The target was the bacterial glycine cleavage system H protein.

Target sequence: MDPAQLKYSASHEWVAVEGETATLGISAFAVKQLTDLVYIELPAVGTQIKTGEPFGEVESVKAVSDLYAPVDGEVLEVNESLQDNLGVLSDDSFGEGWMLKIKLQDPSQVDSLMGQEAYKQHCATG

Starting antibody Fv, numbered sequentially along each chain: VH: QVQLVQSGAEVKKPGASVKVSCKASGYSITNVRMNWMRQAPGQGLEWMGWIKALYGPKTYADKFQGRVTFTLDTSISTAYMELSRLRSDDTAVYYCARGEEHTLARALVYWGQGTLVTVSS VL: DVVMTQSPLSLPVTLGQPASISCRSSQSLLRRGQPSLLHWYLQKPGQSPQLLIYLVSNRFSGVPDRFSGSGSGTDFTLKISRVEAEDVGVYYCMQVHIGRYTFGQGTKLEIK

This is the structural model for those sequences.
């Protein structure tokens, strides 16, 4: 996926929109801030996710980090391969490192997310 | 040692609101969910939701969505739970609880002493 | 939502005898390569709940070794090998799934 075409949340989740569906993941910046990841927990297909609430968790050796829903939607597909190869989260954060595919509840919610340049500034300040 | 100290018992009329405080002491960093539970007389524990101190994300149990609000005042290490439009069946002991910061268990290790809220005419 | 169902809800036990409490979830709590997020608490009369067992089978600090936890998938068990007077109270299982916490109904243990 082209990072320049993605939308980003302040908590570092990315959104790739295609019509009424979207693909979600976390950015390379977020993965770099984490130590070695040892586990990821993602919701089941059919789960309703709600903006600002956790949709999943990533675990490093000593910490749990929440994954926050950037938009409302219904889970259509989960990347089951991540359990066997967490390294793709760092190696291909915007491609094979995808986490969920969802049916968007309200596609206009995407308009409140950051574009790439705004997101780069967000990461630089903090 | 983390200690959670809650505000004192309250008596409220139906339709009012109550705000329970939970002050954390014995630690300087909080990036851990502060959970709220309640327990009606003679009943079991019921999870109400949580708020996370550092960024303010929160989750409410569906039953309380629209009636409960969690807030934080990080300057005094205090979490608040406010329940509005009180009914007599909101009479319960309300607890705050949290886990340990650097653990993957997500178990509720530290509990407040509980706050009795009585809703009666 | 995951529903946790405890059995029995009332458990009278003779002092010194074993006790067993069951907890069943409405869906599997299996986590690939990790223990289930399934914990046990005791609420003694007039007290706040206290953690007994975390991650299915690990005793929390200070918990006597007569307490043990086991189980997998949807079925979990707390055992007390020899019940003592101080074990009186209500026992709860609890699960965590992506930020949502669910308690069982509680099991009231009494000395008969």
């Amino acid at each position: 996926m082209d990072p320049a075409q993605l939308k980003y949340s302040a908590s570092h989740e990315w959104v790739a929109v295609e019509g009424e569906t979207a693909t979600l993941g976390i950015s390379a910046f977020a993965v770099k801030q984490l130590t070695d990841l040892v586990y990821i927990e993602l919701p089941a297909v059919g789960t309703q996710i709600k903006t600002g609430e956790p949709f999943g968790e990533v675990e490093s050796v000593k910490a749990v980090s929440d994954l926050y829903a950037p938009v409302d939607g219904e889970v259509l597909e989960v990347n089951e391969s991540l359990q066997d190869n967490l390294g793709v989260l760092s190696d291909d954060s915007f491609g094979e490192g995808w986490m969920l595919k969802i049916k968007l509840q309200d596609p206009s919610q995407v308009d409140s997310l950051m574009g790439q340049e705004a997101y780069k500034q967000h990461c630089a300040t903090g | 040692q983390v200690q959670l100290v809650q505000s004192g018992a309250e008596v409220k009329k139906p339709g009012a609101s109550v705000k329970v405080s939970c002050k954390a002491s014995g630690y300087s960093i909080t990036n851990v969910r502060m959970n709220w539970m309640r327990q009606a007389p003679g009943q079991g524990l019921e999870w109400m939701g949580w708020i996370k101190a550092l960024y303010g994300p929160k989750t409410y149990a569906d039953k309380f969505q629209g009636r409960v609000t969690f807030t934080l005042d990080t300057s005094i290490s205090t979490a608040y739970m406010e329940l509005s439009r009180l009914r007599s069946d909101d009479t319960a002991v309300y607890y705050c609880a949290r886990g340990e910061e650097h653990t993957l268990a997500r178990a509720l290790v530290y509990w407040g002493q509980g706050t009795l809220v009585t809703v009666s005419s | 939502d995951v529903v946790m169902t405890q059995s029995p809800l009332s458990l009278p036990v003779t002092l010194g005898q074993p006790a067993s409490i069951s907890c069943r979830s409405s869906q599997s709590l299996l986590r690939r390569g990790q223990p289930s997020l399934l914990h046990w608490y005791l609420q003694k009369p007039g007290q706040s709940p206290q953690l007994l067992i975390y991650l299915v089978s690990n005793r929390f600090s200070g918990v006597p070794d007569r307490f043990s936890g086991s189980g997998s998938g949807t079925d979990f068990t707390l055992k007390i090998s020899r019940v003592e007077a101080e074990d009186v109270g209500v026992y709860y299982c609890m699960q965590v799934h992506i930020g949502r916490y669910t308690f069982g109904q509680g099991t009231k243990l009494e000395i008969k």

The structures and binding outcomes described here were all predictions, with no experimental measurements behind them.

The first step, VH T59Q, changed a CDR-H2 threonine that only grazed target E53 and P54. Predicted binding was essentially unchanged, and the starting design remained the template, the best design so far. The glutamine rested against target E53, but this peripheral contact apparently added little.

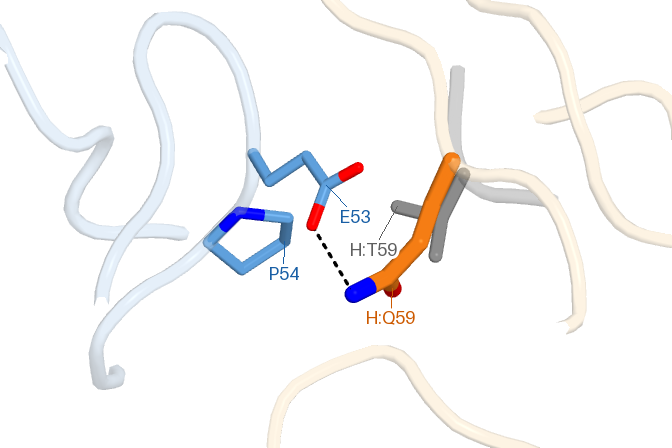
VH T59Q beside target E53 and P54, with the old side chain in gray, the new one in orange and target residues in blue. Each close-up shows one of several predicted models, with close polar atoms joined by dashes; the text counts only contacts that most of the models share.

VL R31L replaced a CDR-L1 arginine that lay against target Y39 and formed a salt bridge with target E59. The change was predicted to weaken binding greatly and was dropped. The variant could not be placed reliably on the target. Leucine offered hydrophobic surface but no charge, so the missing salt bridge was a likely cause.

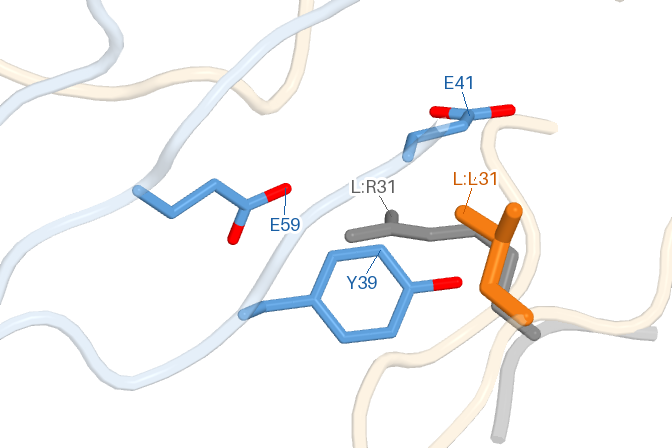
VL R31L, overlaid on the template's pose, with target Y39, E41 and E59.

VL R31Y put an aromatic side chain in place of the same arginine, next to target Y39 and E59. This variant was a far poorer predicted binder, and the template stayed. No dependable binding geometry emerged. A ring might in principle stack with target Y39, but it could not supply the positive charge that seemed to matter here.

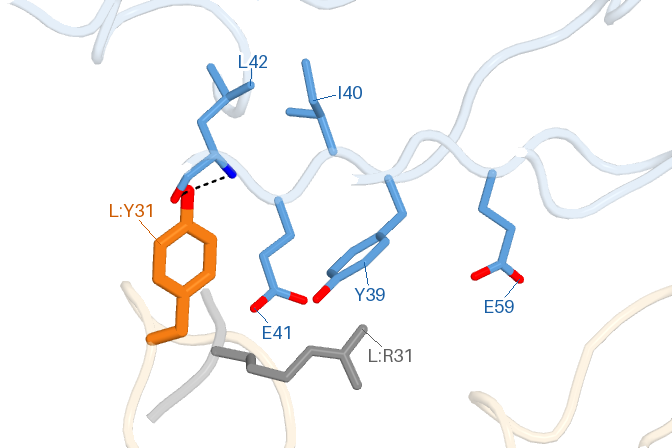
VL R31Y with target Y39, I40, E41, L42 and E59.

The next step was VH H102D + VL R31Y, pairing that tyrosine with a change to a CDR-H3 histidine that just brushed target K62. The calculation strongly disfavored the pair, and neither change was kept. The pose was again uncertain. Since VL R31Y had done similar damage alone, the step showed only that the aspartate did not rescue it.

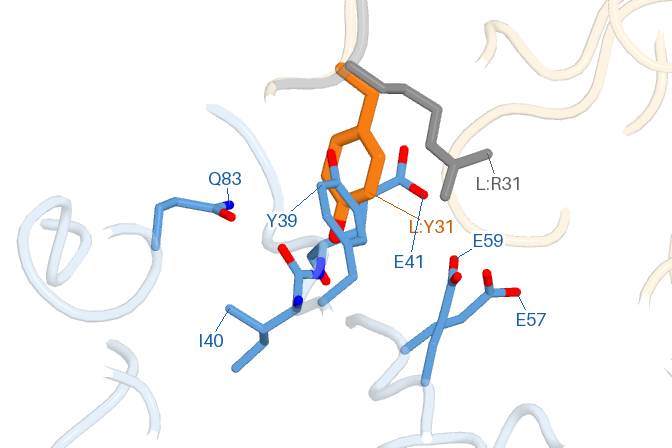
VL R31Y from the paired change, overlaid on the template's pose, with target Y39, E41, E57 and E59.

VH H102E + VH L104N altered both the histidine near target K62 and a CDR-H3 leucine that sat against target E59, A63 and V64. The variant was expected to be a stronger binder and became the template. VH E102 made no lasting contact, while VH N104 still touched target E59 and A63 but no longer V64. These contacts did not explain the gain. Longer-range attraction between the glutamate and target K62 was possible, but this step could not separate the two changes.

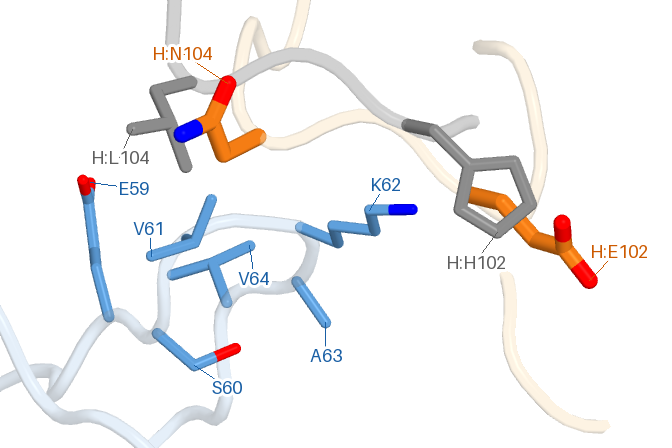
VH H102E + VH L104N beside the target stretch from E59 to V64.

In the new template, VL R31 lay against target Y39 and paired with the carboxylates of target E57 and E59. The change tried there was VL R31N. It was predicted to diminish binding sharply and was set aside. No trustworthy model of the complex resulted. Polarity alone seemed insufficient, as asparagine had neither the reach nor the charge of arginine.

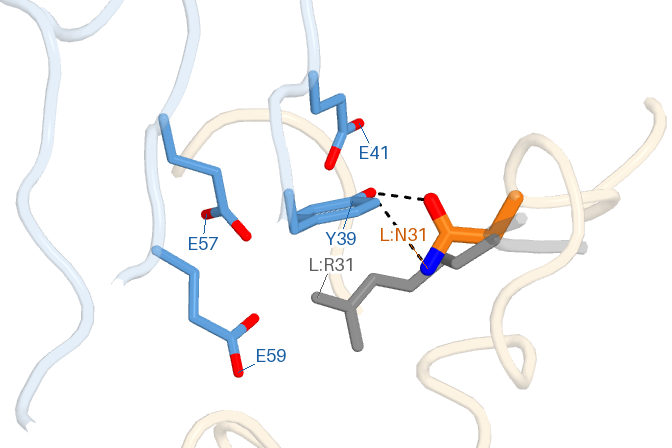
VL R31N with target Y39, E41, E57 and E59.

VL Q34R changed another CDR-L1 residue, a glutamine that leaned on target Y39. The result was a much better predicted binder, and it took over as the template. The arginine kept the contact with target Y39, extended it to V38 and E59, and formed a salt bridge with E59. Its long side chain probably suited this spot because it could lie along the tyrosine while bringing a positive charge to the acidic patch.

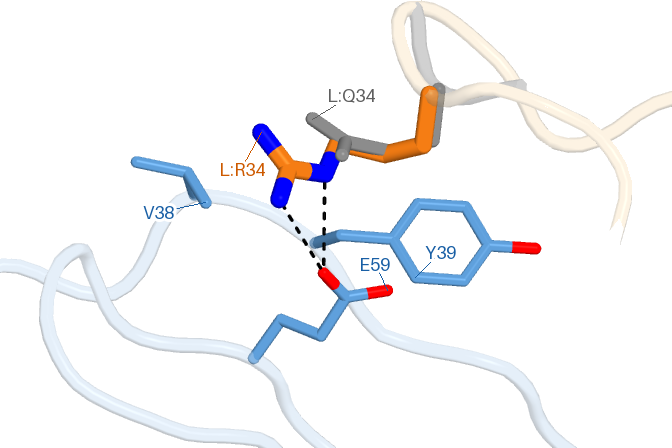
VL Q34R with target V38, Y39 and E59.

VH R106A shortened a CDR-H3 arginine that touched target V64 and formed a salt bridge with target D66. The calculation showed no real preference, so the template kept its arginine. The alanine had no persistent contact with the target. The lost salt bridge may have barely repaid the cost of removing water from its charged groups, a reminder that a visible contact need not contribute much.

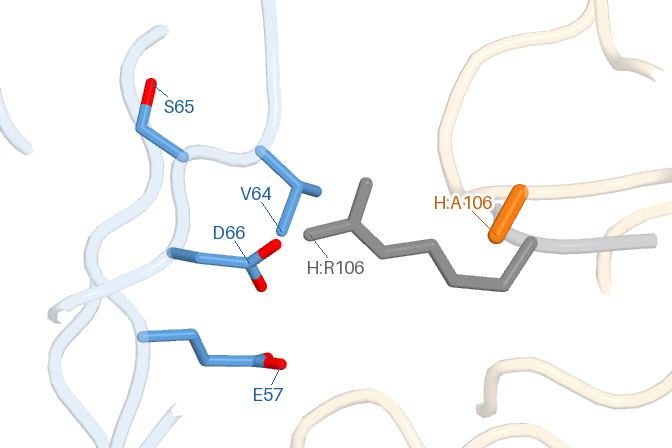
VH R106A with target E57, V64, S65 and D66.

VL R34N + VL G99F replaced the arginine that contacted target V38, Y39 and E59, along with a CDR-L3 glycine that scarcely reached target P54. This variant was expected to be a much weaker binder and was not carried forward. VL N34 touched target Y39 and hydrogen-bonded to the V38 backbone, but the salt bridge to E59 was gone. VL F99 covered target P54, F55 and G56.

Contacts also shifted elsewhere. VH R33 gained a salt bridge to target E57, VH Y55 met target Y68, and VH N104 hydrogen-bonded to the backbone of target S60. Meanwhile VH R106 lost its salt bridge to target D66, VL H97 its hydrogen bond to target E41, and VL I98 its contact with target P54. Removing the VL R34 charge plausibly contributed to the decline, although the added bulk could have too, and neither change was tested alone.

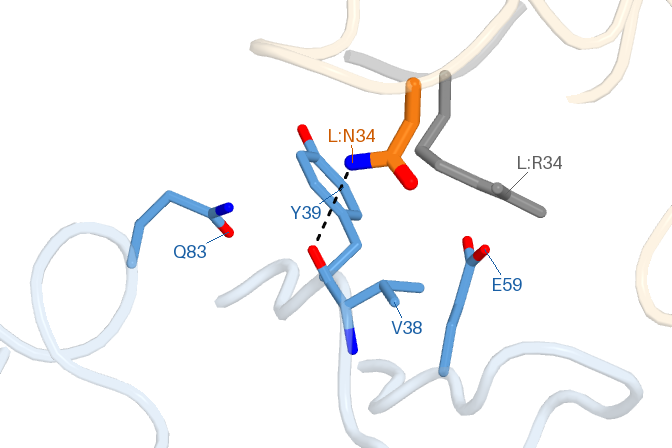
VL R34N with target V38, Y39, E59 and Q83.

VL I98F enlarged a CDR-L3 isoleucine nestled against target E41, P54, F55 and G56. It was predicted to weaken binding, and the isoleucine stayed. The phenylalanine reached target L42 and P43 and retained E41, F55 and G56, but left P54, while VL H97 lost its hydrogen bond to target E41. The ring probably fitted this surface less well than the compact, branched side chain.

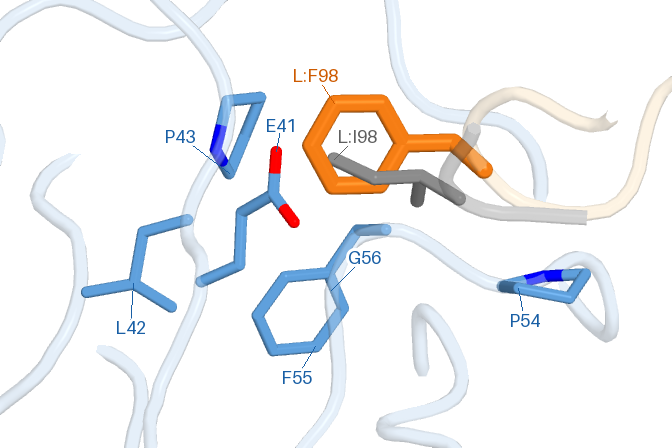
VL I98F with target E41, L42, P43, P54, F55 and G56.

VL R31W returned to the arginine that engaged target Y39, E57 and E59, now with VL R34 nearby. The change was heavily disfavored by the calculation and was discarded. Tryptophan settled against target Y39 and E41, without the arginine's salt bridges. A new hydrogen bond from VH N104 to target E59 and a salt bridge from VL R100 to target E53 did not compensate. Positive charge at VL position 31 appeared important even with another arginine serving target E59.

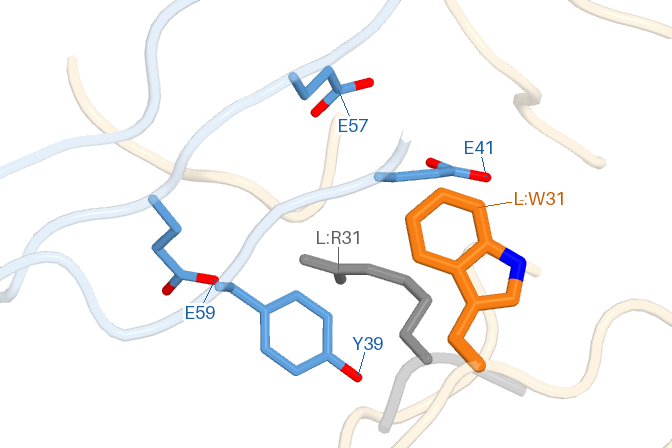
VL R31W with target Y39, E41, E57 and E59.

VH K58H exchanged a CDR-H2 lysine in glancing contact with target G52 and E53. Predicted binding stayed about level, and the template was retained. The histidine skimmed the same residues, suggesting that neither side chain did much at this edge of the interface.

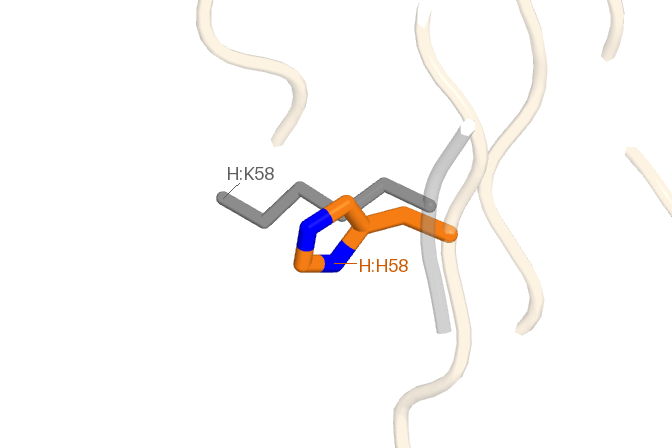
VH K58H, with no target residue near enough to be drawn.

VH N104L restored the starting leucine in place of an asparagine that, in this template, touched only target A63. The change was predicted to boost binding and was adopted. Leucine spread across target E59, K62, A63 and V64, probably burying more nonpolar surface. This hinted that VH H102E had driven the earlier paired gain, although VL Q34R had since altered the background.

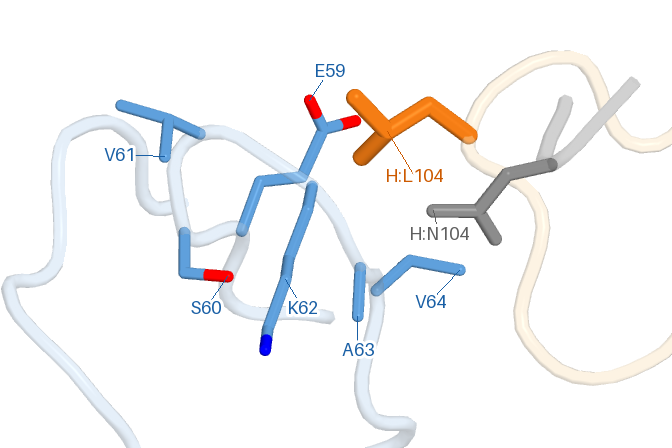
VH N104L beside target E59, S60, V61, K62, A63 and V64.

VL I98R introduced a charge where isoleucine contacted target E41, P43, P54, F55 and G56. The variant was a far poorer predicted binder and was rejected. Its position on the target could not be established with confidence. Despite the nearby target E41, this patch was largely nonpolar and probably accommodated a long, charged side chain badly.

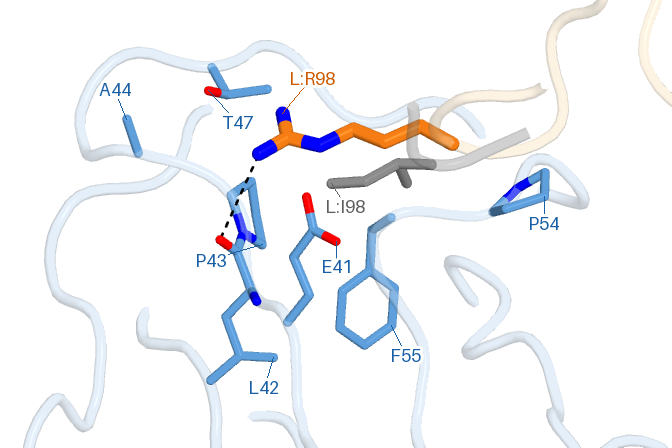
VL I98R with target E41, L42, P43, P54 and F55.

The best design overall differed from the start by VH H102E + VL Q34R, with leucine back at VH position 104. It was expected to be a far stronger binder than the start, and its interface was modelled with confidence.

Final sequence: VH: QVQLVQSGAEVKKPGASVKVSCKASGYSITNVRMNWMRQAPGQGLEWMGWIKALYGPKTYADKFQGRVTFTLDTSISTAYMELSRLRSDDTAVYYCARGEEETLARALVYWGQGTLVTVSS VL: DVVMTQSPLSLPVTLGQPASISCRSSQSLLRRGRPSLLHWYLQKPGQSPQLLIYLVSNRFSGVPDRFSGSGSGTDFTLKISRVEAEDVGVYYCMQVHIGRYTFGQGTKLEIK

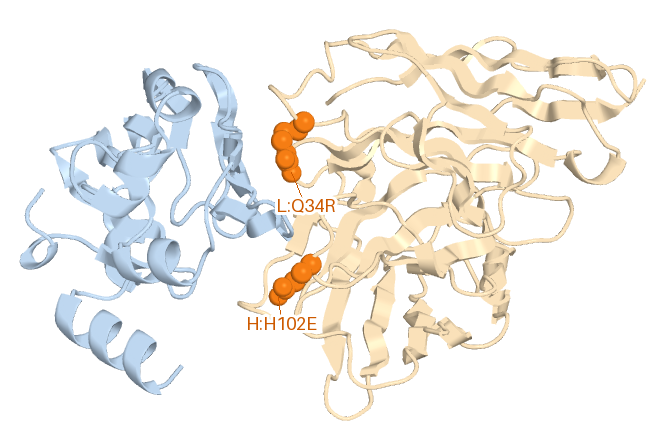
The whole final complex, with the target in pale blue, the binder in pale orange and the side chains of VH H102E + VL Q34R as orange spheres.

Above all, the predictions favored long, positively charged side chains in CDR-L1, facing target Y39 and the acidic E57 and E59. Arginine at VL position 34 gave the largest predicted gain, and at VL position 31 it far outperformed leucine, tyrosine, asparagine and tryptophan. They also favored branched aliphatic side chains on the adjoining surfaces: isoleucine at VL position 98 against target P43 and P54 to G56, and leucine at VH position 104 against target K62 to V64. VH E102 belonged to the favored design, although no direct contact accounted for it.

Other contacts in the final model went untested. These were the salt bridges from VH R33 to target D66 and from VL R32 to target D84, and the packing of VH W50 with target P54, VH Y55 with target A10 and S11, and VH P57 with target Y68. The changes tried at VH positions 58, 59 and 106 made little difference. The predictions argued against neutral replacements for VL R31, against giving up VL R34, and against an aromatic ring or, especially, an arginine in place of VL I98.